# Tuning a minibinder against a cupin barrel protein

The binder in this study covered a patch of strands and loops on a Cupin 2 conserved barrel domain protein, where nonpolar side chains lie among polar and charged ones. All structures and binding outcomes described here were computed, and none was measured.

Target sequence: MSIYKVGKADKNGYINVFEGIKRKTLVYGDKTLLTEFILSKDKILPAHKHPEEQTGYLVSGHIMLTIEGEVHDMEPGDSWSIPGDAEHGAEIREDSVALEVFSPVREDYIV

Starting binder sequence: SDEQMFRELAKLLKYMSDEVLEELLEKYKKELKKKGGKDEKLKMKIKLVEEELKKNKEEEEKEKN

The binder had 65 residues in three helices. Its L9, L12 and L24 gathered around target F18, its M16 rested against target P46, and its Y15 formed a backbone hydrogen bond with target K49. Binder E8 made a salt bridge with target R23, while binder K27, Y28 and K45 engaged target E19. Each variant was built on the best design so far, the running best, and compared with it.

## Q4Y and V20W

Q4Y and V20W, when placed in the starting design, shifted predicted binding very unfavorably. Binder Q4 had rested on target I15, and binder V20 had grazed target P46 and A47. The variant could not be placed reliably on the target, so its contacts were unknown. Either large ring may have been hard to accommodate, and neither was kept.

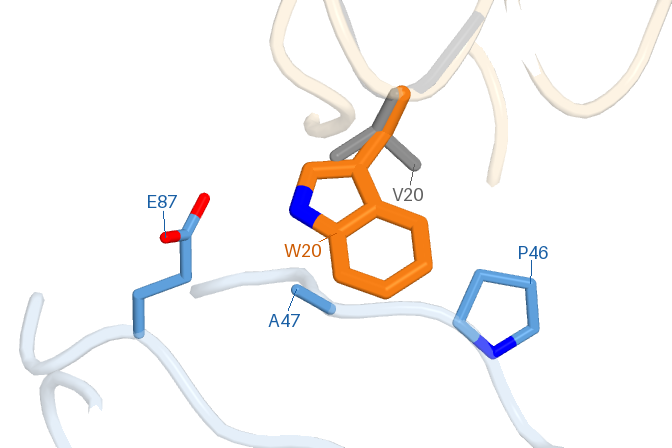
V20W laid onto the earlier design's pose, with the old side chain in gray, the new one in orange and target P46, A47 and E87 in blue. Each close-up shows one of several predicted models, with close polar atoms joined by dashes; the text follows the consensus of the predictions, so the two can differ.

## L12F

For this binder, L12F greatly helped predicted binding. The leucine had touched target F18 and H48, and the phenylalanine reached target V17 and L45 as well. A broad, flat ring probably filled this largely nonpolar site better than a branched side chain. Elsewhere, binder Y15 gained a hydrogen bond to target D108, while binder Q4 and E8 lost contact with target I15 and V17, respectively. This variant became the running best.

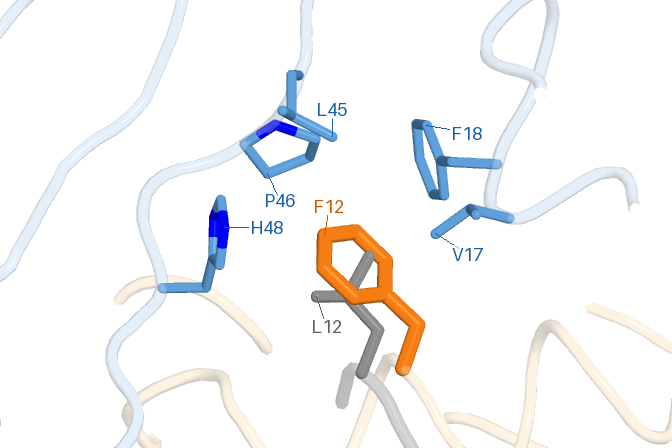
L12F among target V17, F18, L45, P46 and H48.

## E19K

The binder's E19K variant looked like a wash in the predictions. Neither glutamate nor lysine at this position in helix 2 made lasting contact with the target, which may be why even a charge reversal mattered little. The replacement was not carried forward.

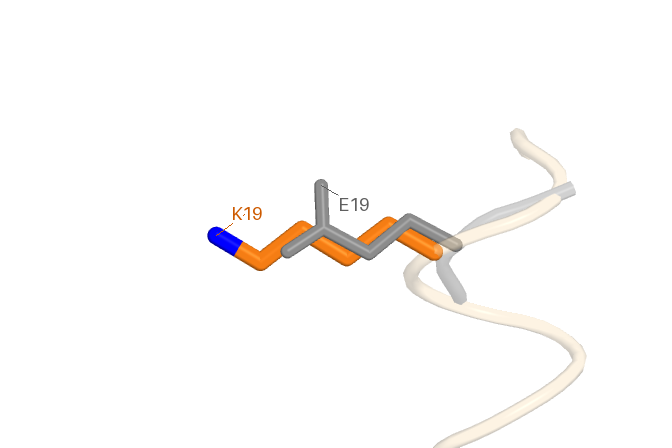
Binder E19K, with no target residue near enough to be drawn.

## S17D

Placed in the running best, S17D shifted computed binding unfavorably. Binder S17, in the loop after helix 1, had only brushed target E87. Aspartate put a negative charge close to that glutamate, so repulsion was the likely cost. Serine stayed.

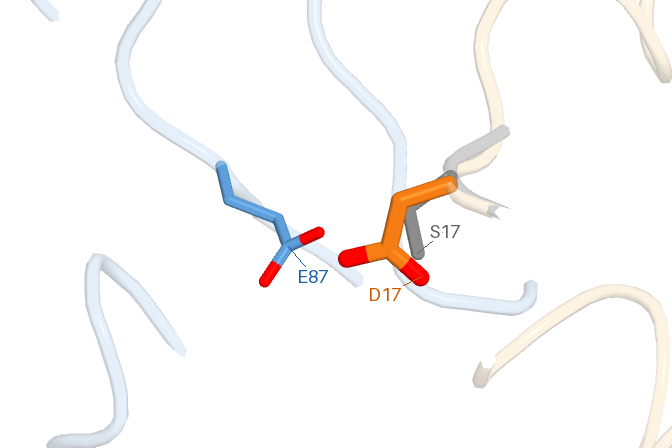
S17D beside target E87.

## L9F and F12Q

Together, L9F and F12Q hindered predicted binding. Binder position 9 lay against target F18 as either leucine or phenylalanine. Glutamine at position 12 also touched F18, but gave up target V17, L45 and H48. That lost packing plausibly outweighed a new contact between binder M16 and target F18, although the two replacements were not tested separately. Both were dropped.

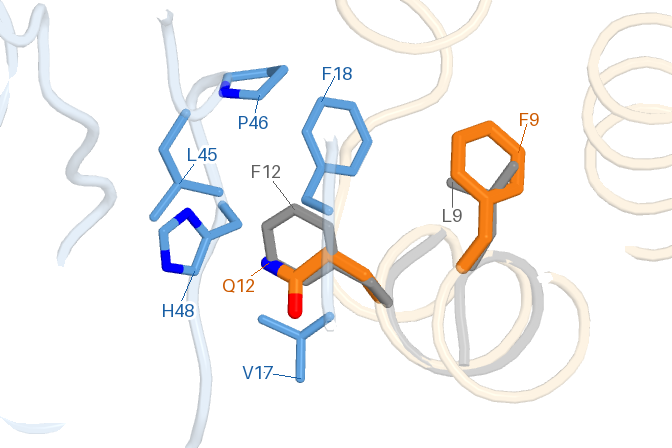
F12Q and L9F with target V17, F18, L45, P46 and H48.

## F12W and Y28T

The variant with F12W and Y28T looked like a large step backward in predicted binding. No dependable model of its complex emerged. Tryptophan may have been too large for the site around target F18 and H48, and threonine may have been too short to preserve the hydrogen bond from binder Y28 to target E19. Either could explain the result, and the running best stood.

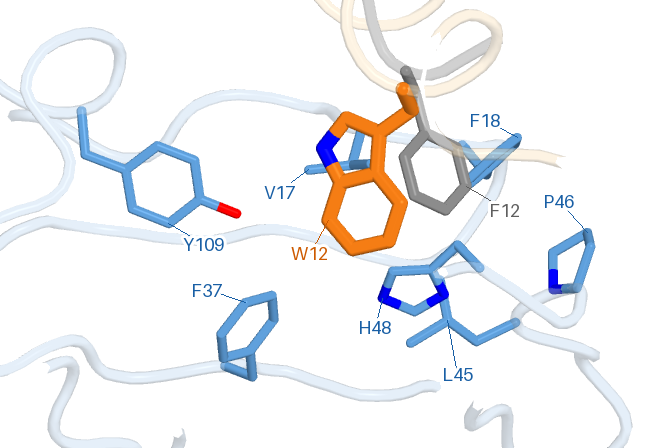
F12W with target V17, F18, F37, L45, P46, H48 and Y109.

## E8N and Y15D

E8N and Y15D, introduced into the running best, left modelled binding about where it was. Binder position 8 traded packing against target I15 for a hydrogen bond to the backbone of target N16. At position 15, aspartate lost the tyrosine's packing against target K49 and H50 and its hydrogen bonds to target R106 and D108, but formed a salt bridge with R106. The backbone bond to K49 survived. Gains and losses may have cancelled, and neither replacement was retained.

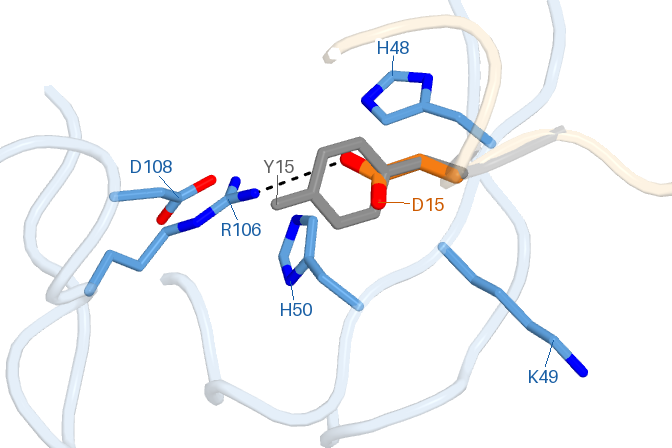
Y15D near target H48, K49, H50, R106 and D108.

## Y28L

For this binder, Y28L severely hindered predicted binding. The tyrosine had formed a hydrogen bond to target E19, whereas leucine, which has no hydroxyl, found no stable contact. The salt bridge from binder K45 to the same glutamate also disappeared, suggesting that the tyrosine helped organize a small polar network. Y28 remained.

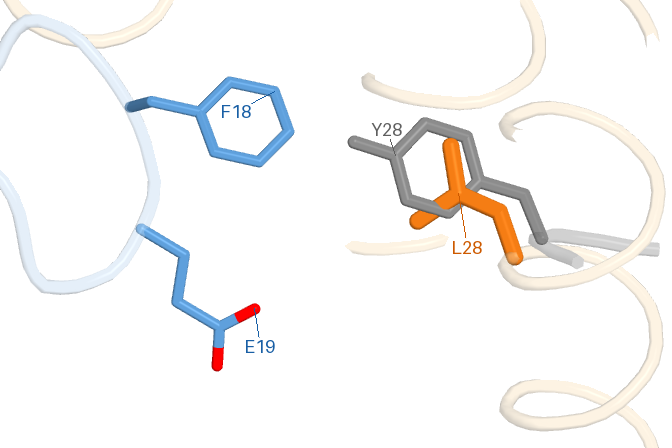
Y28L beside target F18 and E19.

## M5D

The M5D variant looked like an improvement in computed binding. Methionine at this position in helix 1 had made no consistent contact, while aspartate settled against target N16 and hydrogen-bonded to it. A carboxylate is a good acceptor for an asparagine's amide hydrogens, which probably explained the gain. M5D joined L12F in the running best.

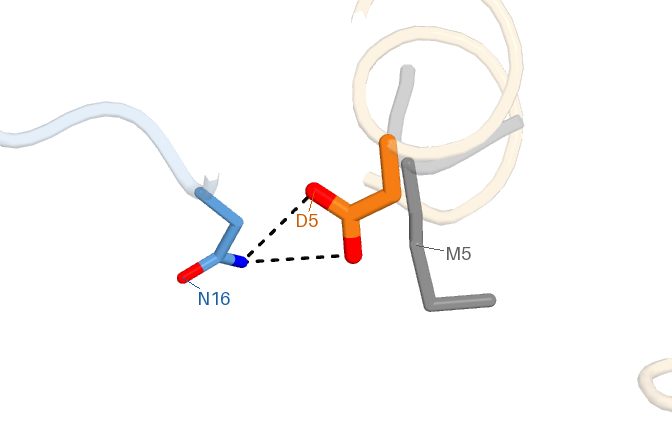
M5D beside target N16.

## V20M

V20M, when added to the running best, moved predicted binding in an unfavorable direction. Valine had skimmed target P46 and A47. Methionine packed more fully against A47, and binder F12 gained contact with target P46. These added contacts did not explain the decline. Valine was kept.

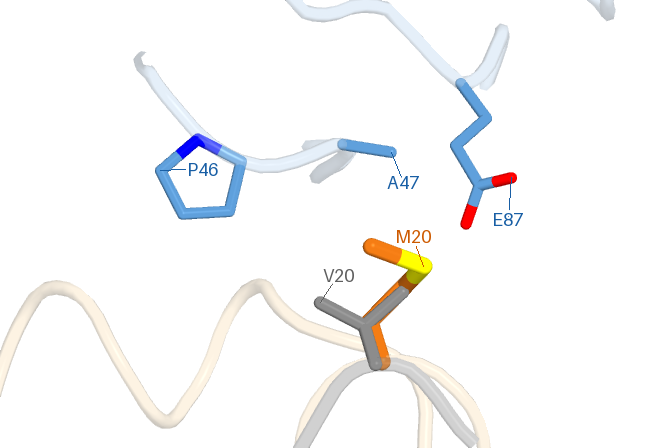
V20M near target P46, A47 and E87.

## Y15Q and L24I

As a pair, Y15Q and L24I helped predicted binding. Glutamine preserved the backbone bond to target K49. It gave up the tyrosine's packing against target K49 and H50 and its hydrogen bond to target D108, instead leaning on target H48 and hydrogen-bonding to target R106.

Isoleucine at binder position 24 kept contact with target F18 and added target P46, which binder F12 now touched too. The benefit could have come from the new polar contact, the broader nonpolar packing or both. Both replacements entered the running best.

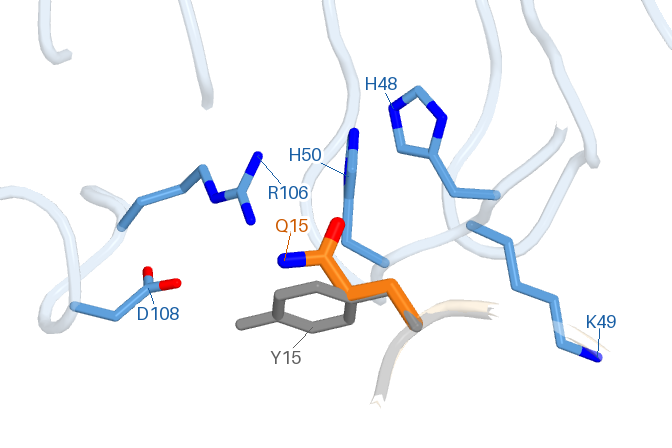
Y15Q with target H48, K49, H50, R106 and D108.

## M16F

The M16F variant looked like a step backward in the predictions. The loop methionine had touched only target P46, whereas phenylalanine spread over target F18, P46, A47 and H48. However, binder F12 and I24 both lost P46, so the ring seemed to win its contacts at its neighbors' expense. It was not adopted.

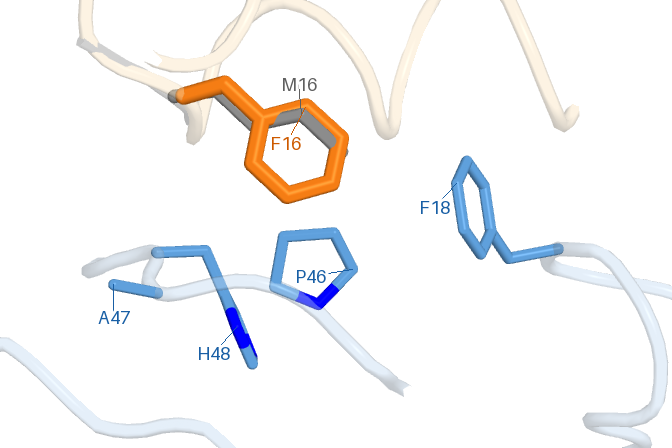
M16F among target F18, P46, A47 and H48.

## D18S and V20Q

Placing D18S and V20Q in the running best shifted modelled binding unfavorably. Binder position 18 had no persistent target contact before or after. At position 20, glutamine pressed against target A47, where valine had only grazed that residue and P46. The resemblance to V20M suggested that longer side chains were a poor fit here, although D18S could have contributed. Both were discarded.

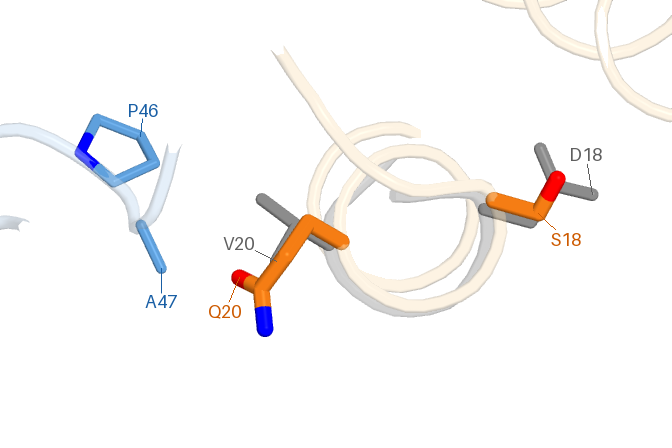
V20Q and D18S with target P46 and A47.

## Y28K

For this binder, Y28K greatly hindered predicted binding. Tyrosine had both rested on target E19 and hydrogen-bonded to it. Lysine might seem a natural partner for glutamate, but the variant had no trustworthy placement on the target. A flexible, positive side chain apparently could not stand in for the rigid ring and its hydroxyl, and tyrosine stayed.

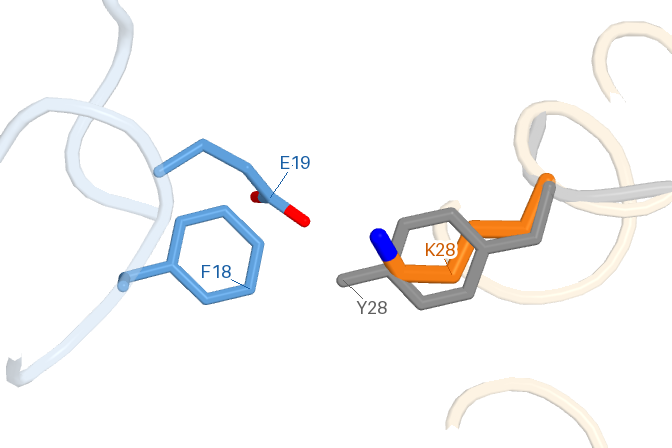
Y28K laid onto the earlier design's pose, beside target F18 and E19.

## E8Q

In predicted binding, the E8Q variant looked like a wash. Glutamine still lay against target I15, and a hydrogen bond to target R23 replaced the salt bridge. Binder I24 also lost contact with target F18. The charge at binder position 8 seemed dispensable, but the running best kept its glutamate.

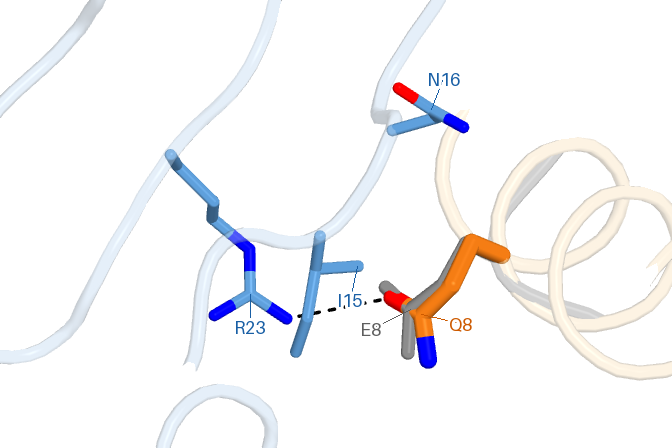
E8Q near target I15, N16 and R23.

## Q15H and Y28V

Q15H and Y28V, when placed in the running best, shifted computed binding unfavorably. Histidine kept the backbone pairing with target K49 and added a hydrogen bond to that residue's backbone, but lost target H48 and R106. Valine failed to engage target E19, and binder K45 lost its salt bridge there. This echoed Y28L and pointed toward position 28, though the histidine's share was unknown. Neither was carried forward.

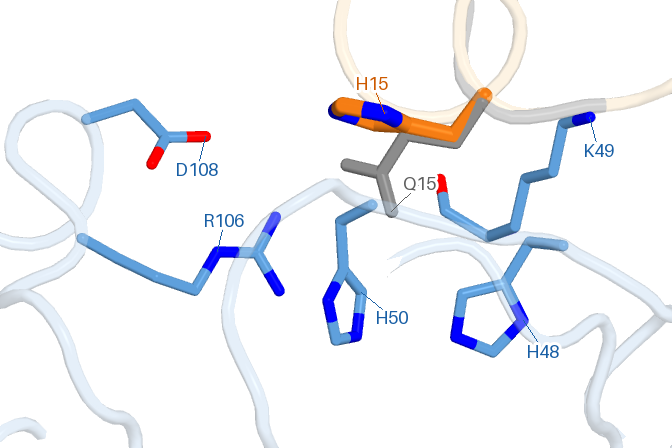
Q15H with target H48, K49, H50, R106 and D108.

## D5T and F12T

Combined, D5T and F12T strongly hindered predicted binding. Threonine at binder position 5 lost the hydrogen bond to target N16 and scarcely reached it. Threonine at position 12 bonded to the backbone of target V17, but surrendered the ring's packing against target V17, F18, L45, P46 and H48. That bond and a new contact between binder M16 and target F18 were apparently poor compensation. D5 and F12 stayed.

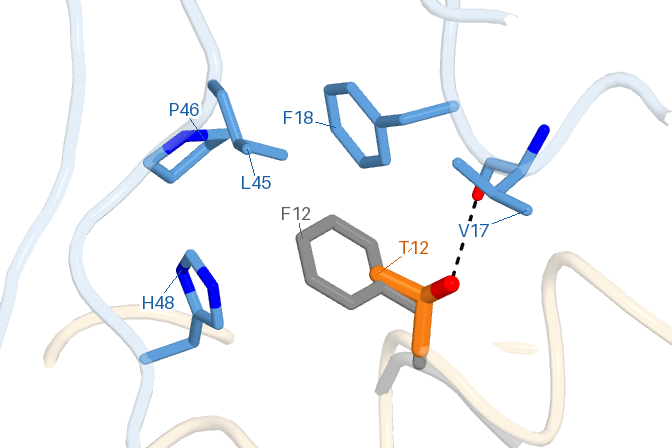
F12T among target V17, F18, L45, P46 and H48.

## I24V

The I24V variant looked about even with the running best in predicted binding. Valine, one carbon smaller, held on to target P46 but no longer reached target F18. Binder L9 and F12 also covered F18, perhaps making that contact expendable. Isoleucine was retained.

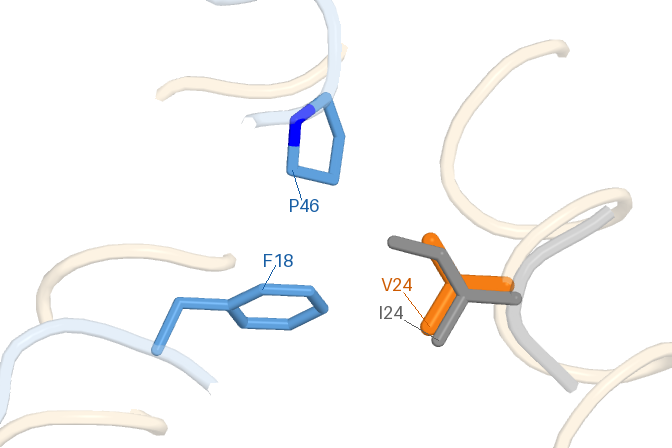
I24V beside target F18 and P46.

## The design with M5D, L12F, Y15Q and L24I

The overall best design carried these four replacements: SDEQDFRELAKFLKQMSDEVLEEILEKYKKELKKKGGKDEKLKMKIKLVEEELKKNKEEEEKEKN

It was predicted to bind far better than the starting design, and its interface was modelled with confidence.

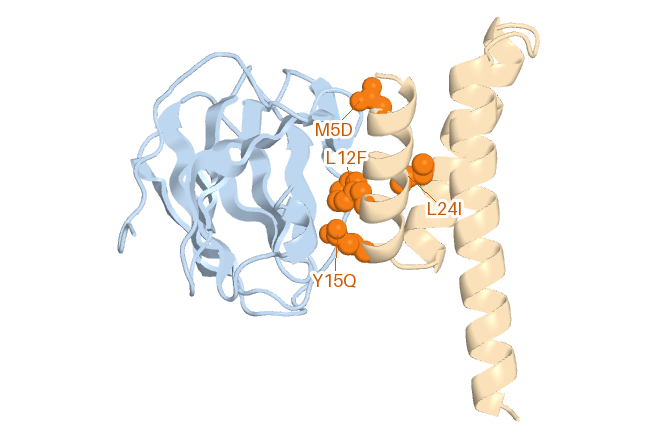
The whole final complex, with the target in pale blue, the binder in pale orange and the side chains of M5D, L12F, Y15Q and L24I as orange spheres.

## What this target wants from a binder

The predictions favored a nonpolar cluster over target F18 and P46, built around phenylalanine at binder position 12 and supported by L9, M16 and either isoleucine or valine at position 24. They also favored tyrosine at binder position 28, which held target E19 together with binder K45. Every variant that replaced F12 or Y28 fared worse.

Around these anchors, the predictions favored polar partners: aspartate at binder position 5 for target N16, and glutamate or glutamine at position 8 for target R23. Binder position 15 kept its backbone bond to target K49 with every side chain tried. Glutamine there also reached target R106, though its benefit was seen only alongside L24I.

The predictions argued against a negative charge at binder position 17 near target E87, a phenylalanine at position 16, and longer side chains in place of binder V20. At those last two positions, extra contact with the target came with weaker predicted binding.